# Tuning a nanobody against mannose-6-phosphate isomerase

The starting design is a nanobody (VHH) whose three CDR loops and framework sit against an archaeal mannose-6-phosphate isomerase.

Target sequence: MISIFDLKEKMNEVKGKHCSPIDIALVNDQVVRMSYIDGEFHWHKHTDQDELFYILKGKLVIQLKNQQDLTLSEGQIAVIPKGLEHCPKSVEPTYVLLFEPLSLKTRGD

Starting nanobody: QVQLVESGGGLVQAEGSLRLSCLVSGDVFRVLSMGWYRQAPGKQREFVARIDSDGSTDYADSVRGRFTISKDNSKKTLYLQMGSLQPEDTAVYYCRLLARGEYWGQGTQVTVSS

Folding the sequences together gives this model.
Amino acid sequence: MISIFDLKEKMNEVKGKHCSPIDIALVNDQVVRMSYIDGEFHWHKHTDQDELFYILKGKLVIQLKNQQDLTLSEGQIAVIPKGLEHCPKSVEPTYVLLFEPLSLKTRGD
Amino acid sequence: QVQLVESGGGLVQAEGSLRLSCLVSGDVFRVLSMGWYRQAPGKQREFVARIDSDGSTDYADSVRGRFTISKDNSKKTLYLQMGSLQPEDTAVYYCRLLARGEYWGQGTQVTVSS
Repeated sequence: MISIFDLKEKMNEVKGKHCSPIDIALVNDQVVRMSYIDGEFHWHKHTDQDELFYILKGKLVIQLKNQQDLTLSEGQIAVIPKGLEHCPKSVEPTYVLLFEPLSLKTRGD
Repeated sequence: QVQLVESGGGLVQAEGSLRLSCLVSGDVFRVLSMGWYRQAPGKQREFVARIDSDGSTDYADSVRGRFTISKDNSKKTLYLQMGSLQPEDTAVYYCRLLARGEYWGQGTQVTVSS
């Protein structure tokens, strides 16, 4: 009845597929997604959705519009509020869990 | 309850082709993705192919260009067209569906002889 999701299996599935997240689990109208990041994404925003980042492995820098960058290490969480332009980047292979509305578009709106 | 039933496996010679089918029965709400995974003797189950709800697809590097995933919503069936098969593709192939939960079929054996 209740599914168990193996994150190690999902990490192998996304490895090497830069900023191409996969869905992991549905929680009401929210979804847990996993993304592999090795390099820089593009500047974007989510007009109506907050986005939670959790660093499963590696280190992520979230560049923020007109603000100091956020640096997240393994085990840390941050929530990027709706409307805030940002650009994630990493200098090493980094695995991120995302918790966000199912309707959120990865590349921005 | 959702059930997945695979078919189309069998014995095939190297360089041959097979088409696997996965019939979905039961009511499924908000399907996020469907895919194929495989497990060879003595190995961990590995990703083969996935089709997401928007129709986009992804493949393991070892099968890219040789395998094609597709679905027919009217028949509630997921397909895996496998071409240029090699002995290394020998495995039990499992259909997977992700929705509120994760659902797996019982698997279908594919054996590729040299």

Numbering is sequential along each chain, not by an antibody scheme. All structures and binding outcomes here are computed rather than measured.

The nanobody's CDR1 rests on target D23 and L26, while CDR2 forms salt bridges with target E13 and K17. CDR3 covers target F5, D23 and I24, and the framework meets the helix bearing target E9 and E13. Every swap is in the nanobody and is judged against the baseline, the best design so far.

## Trial 1

How does A99->V/E102->G stack up against the baseline? Far behind in predicted binding, with no reliable pose. In CDR3, A99 only grazes target L26, but E102 hydrogen-bonds through its backbone to target S3, lies against F5 and pairs with K10. Glycine removes that side chain, a plausible cost, though valine may share the blame.

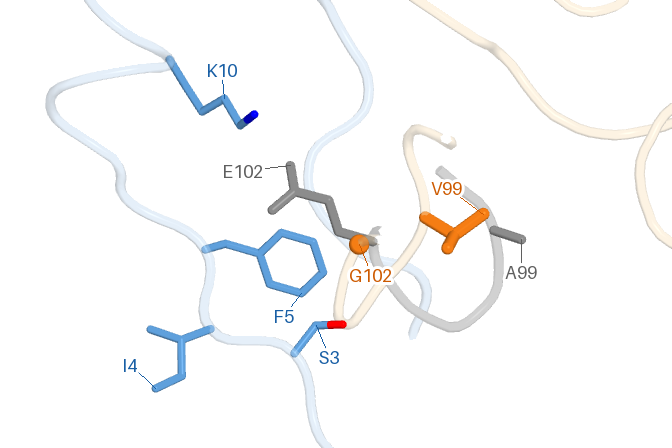
A99->V/E102->G overlaid on the baseline pose near target S3, F5 and K10, with old side chains gray, new ones orange and target residues blue. The close-ups each come from a single predicted structure, whose polar contacts are dashed; a bond that most other predictions lack is treated as absent in the text.

## Trial 2

Which way does affinity move with R30->H/D58->T? Downward, by prediction, and the pose becomes uncertain. R30 in CDR1 leans on target L26, and D58 in CDR2 forms a salt bridge with target K17. Threonine cannot supply that charge, but neither swap is isolated.

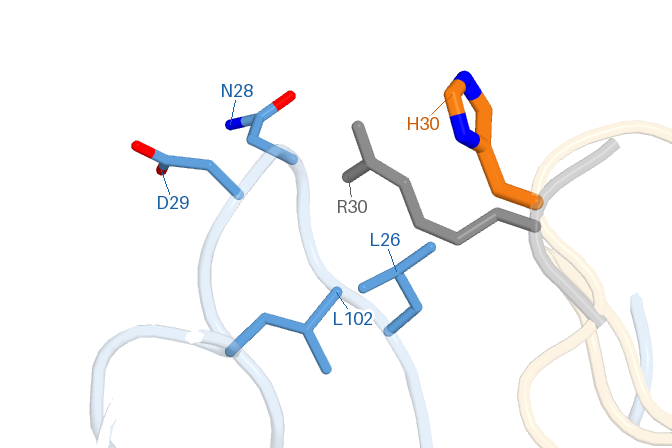
R30->H near target L26, N28 and D29.

## Trial 3

Claim: G101->L/E102->P improves on the baseline. Agree or disagree? Disagree; predicted binding is far worse, with no dependable pose. G101 only brushes target S3 and F5. Leucine adds bulk there, while proline removes E102's charge and backbone NH, so either could disrupt CDR3.

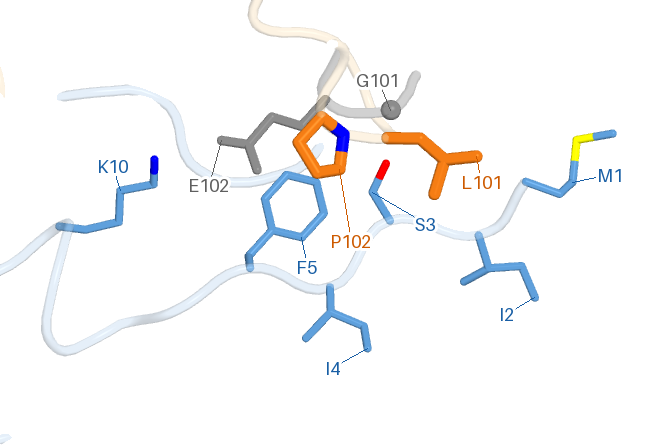
G101->L/E102->P overlaid on the baseline pose near target S3, F5 and K10.

## Trial 4

What does L32->F/L98->P do to the bound state? It is greatly destabilised in the model, and placement is uncertain. L32 in CDR1 touches target D23, while L98 in CDR3 nestles against target F5, D23 and I24. A larger ring or a constrained backbone could each spoil this fit.

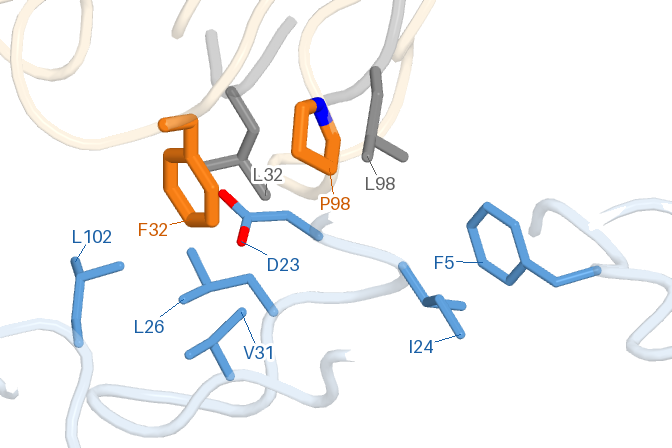
L32->F/L98->P near target F5, D23, I24 and L26.

## Trial 5

Would R96->T bind less well than the baseline? Yes, far less well by prediction, with no trustworthy pose. R96 in CDR3 sits near the like charge of target K10, so removing it might seem helpful. The contacts do not explain the loss; perhaps arginine supports the loop's shape.

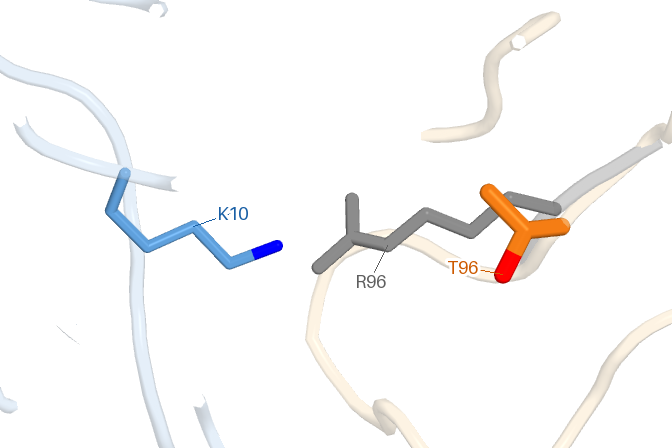
R96->T overlaid on the baseline pose near target K10.

## Trial 6

Does L32->H make a better binder? No, a much worse one is predicted, without a settled pose. Leucine's contact with target D23 lies close to the hydrophobic L26 and V31, a setting that may suit a flat, polar ring poorly.

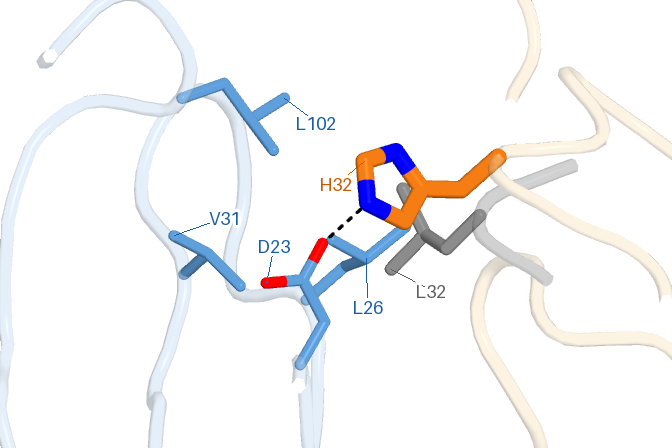
L32->H near target D23, L26, V31 and L102.

## Trial 7

How does D52->Q compare with the baseline? It comes out ahead in predicted binding and is carried forward. In CDR2, D52 has no steady contact, whereas the longer, neutral glutamine hydrogen-bonds to the backbone of target P21. Nanobody L32 also gains target L26. These gains apparently outweigh the lost salt bridges from R45 to target E9 and from E102 to target K10.

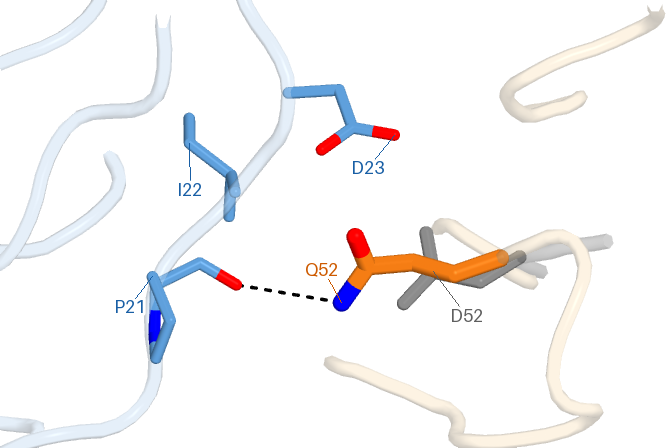
D52->Q near target P21, I22 and D23.

## Trial 8

Where does affinity go with F29->S/E102->Q? Predicted affinity rises, and both swaps join the baseline. Position 29 in CDR1 has no steady target contact either way. Q102 keeps glutamate's contacts with target S3 and F5 and adds a hydrogen bond to the I4 backbone. The amide's ability to donate a hydrogen bond may help, though S29 could contribute indirectly.

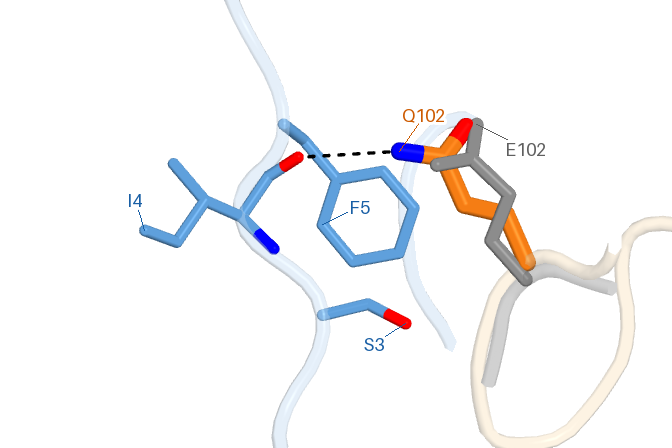
E102->Q near target S3, I4 and F5.

## Trial 9

Claim: R50->A binds better than the baseline. Agree or disagree? Disagree; computed binding falls sharply and no reliable pose emerges. R50 in CDR2 forms a salt bridge with target E13 and lies against I22. Alanine can do neither, which probably matters more than relieving repulsion from target K10.

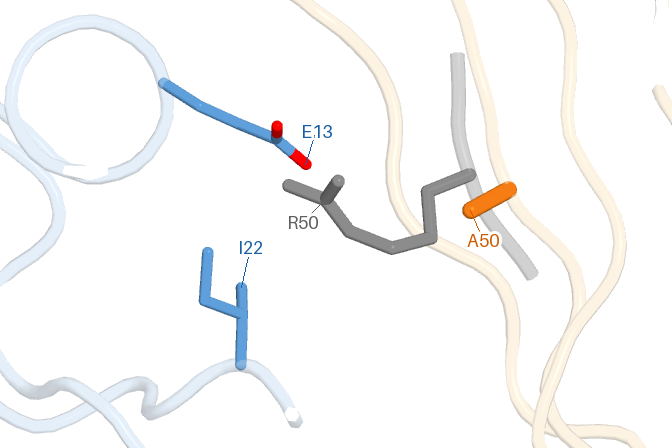
R50->A near target E13 and I22.

## Trial 10

How does D58->N/L98->P affect the bound state? The modelled complex is strongly destabilised, its pose uncertain. Asparagine lacks the charge that pairs with target K17, and proline replaces the leucine covering target F5 and D23. Both variants with P98 fare badly, but each carries another swap.

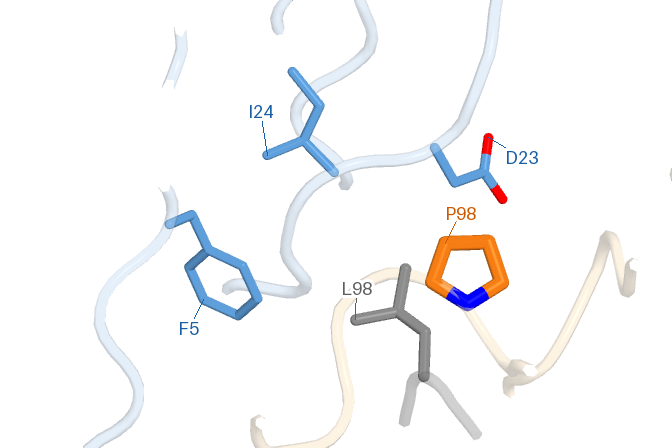
L98->P near target F5, D23 and I24.

## Trial 11

Would Y59->I weaken binding? Yes, it is predicted to bind less well. This CDR2 position keeps its backbone hydrogen bond to target K17, but neighbouring D58 loses its salt bridge to that lysine. The branched isoleucine may shift the local backbone.

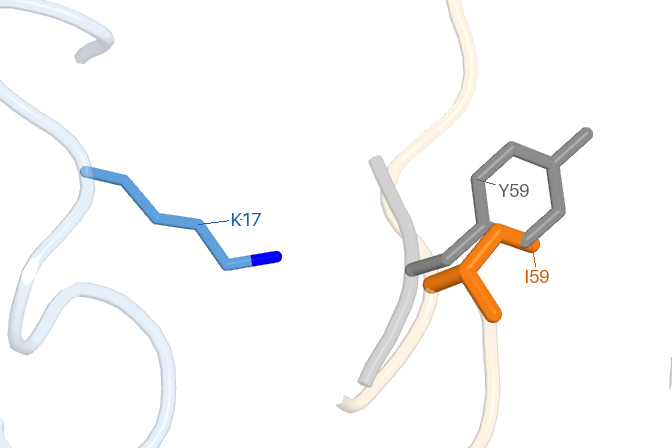
Y59->I near target K17.

## Trial 12

Does R96->Y/Q102->I improve the binder? No, predicted binding is far worse, and placement is unreliable. Isoleucine cannot make a side-chain hydrogen bond to the target's I4 backbone. Tyrosine removes the arginine near target K10, whose replacement was already costly in trial 5. Either could be responsible.

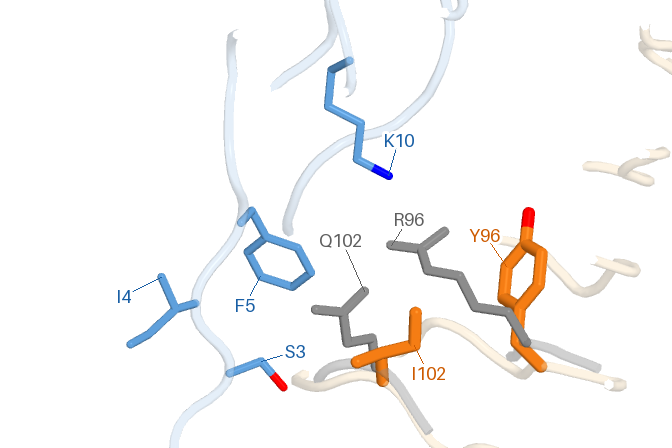
R96->Y/Q102->I near target S3, I4, F5 and K10.

## Trial 13

How does T57->I/Y59->G stack up against the baseline? Ahead of it in predicted binding, so both swaps are kept. Position 57 makes no steady contact before or after, and G59 retains the backbone bond to target K17. Nanobody Q52 now also meets target I22 and hydrogen-bonds to the D23 backbone, while R64 no longer sits near the like charge of target K17. CDR2 may be settling more closely, though neither swap can take sole credit.

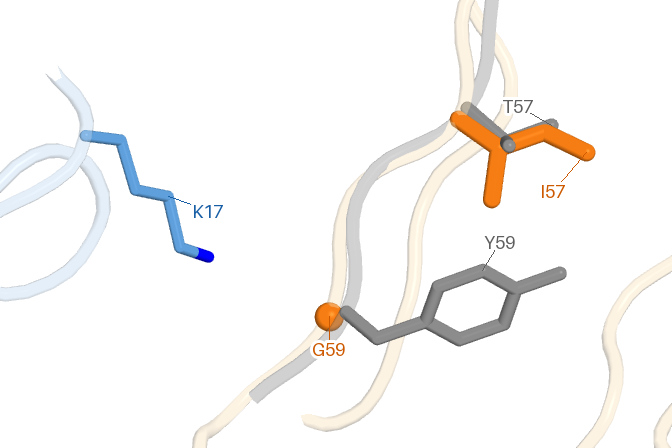
T57->I/Y59->G near target K17.

## Trial 14

In which direction does Q52->E move affinity? Steeply downward, in the prediction. Glutamine's bonds to the target's P21 and D23 backbone and its contact with I22 give way to a negative charge beside D23. Nanobody R30 also loses target L26 and N28. Since glutamine beats both acids here, a neutral hydrogen-bond donor seems to matter more than length alone.

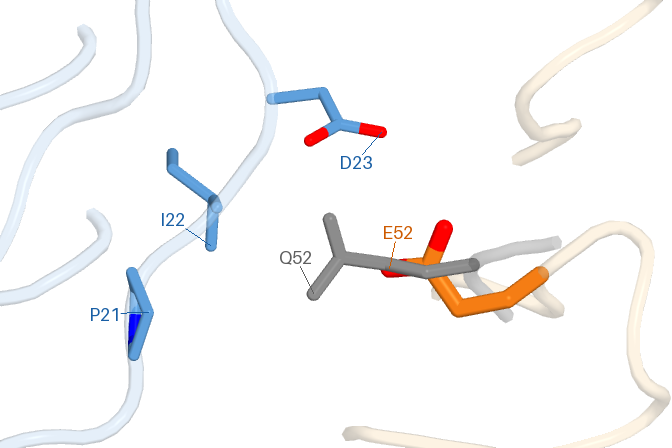
Q52->E near target P21, I22 and D23.

## Trial 15

Claim: R30->Y is a better binder than the baseline. Agree or disagree? Disagree; predicted binding is about equal, so R30 stays. Tyrosine keeps the contact with target L26 but loses arginine's hydrogen bond to the N28 backbone, suggesting that bond is dispensable.

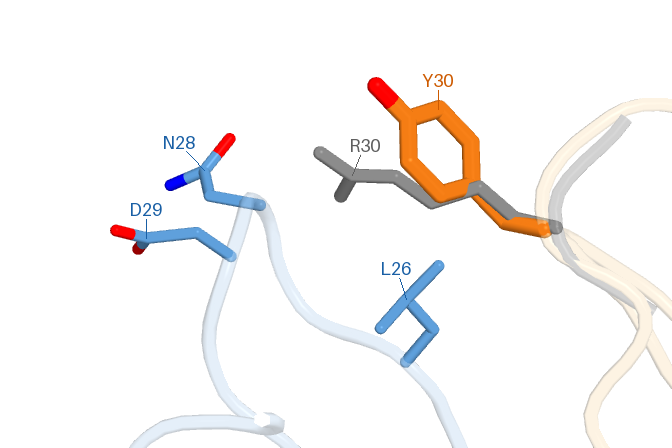
R30->Y near target L26, N28 and D29.

## Trial 16

What is the impact of Q52->Y/L98->N on the bound state? A large predicted destabilisation. Tyrosine only skims target P21 and I22, losing glutamine's hydrogen bonds. N98 bonds to the backbone of target D23 and I24 but gives up leucine's packing against F5 and D23. The new bonds apparently cannot repay the combined losses.

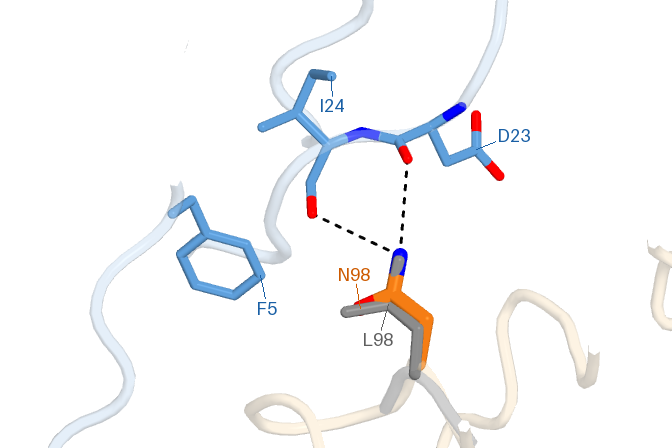
L98->N near target F5, D23 and I24.

## What this target wants

The best design comes from trial 13 and carries F29->S/D52->Q/T57->I/Y59->G/E102->Q. Its predicted binding is far better than the start's, though the modelled interface is only moderately confident.

Final nanobody: QVQLVESGGGLVQAEGSLRLSCLVSGDVSRVLSMGWYRQAPGKQREFVARIQSDGSIDGADSVRGRFTISKDNSKKTLYLQMGSLQPEDTAVYYCRLLARGQYWGQGTQVTVSS

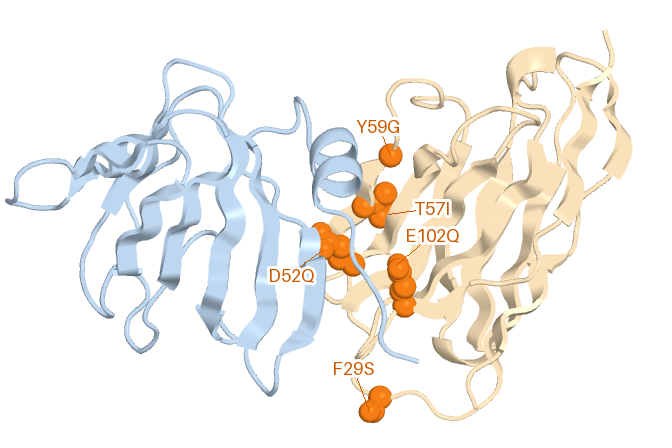
The final complex, with the target pale blue, the nanobody pale orange and side chains changed from the start as orange spheres.

The predictions favor neutral amides at nanobody positions 52 and 102, bonding to the target backbone at P21 and D23, and at I4, respectively. They favor leucine at 32, against target D23, L26 and L102, and R50 paired with target E13. Leucine at 98 over target F5 and aspartate at 58 beside target K17 also look worth keeping, although both change only in paired swaps. In the framework, Y37 and F47 meet target E13, and R45 again pairs with E9; these positions are untested.

Position 30 accepts arginine or tyrosine against target L26. Position 59 binds through its backbone, and glycine serves there alongside I57. The predictions disfavor an acid at 52, histidine at 32, isoleucine at 59 and, less certainly, proline at 98 or 102. They also favor keeping R50 and R96, even though both lie near the positive charge of target K10.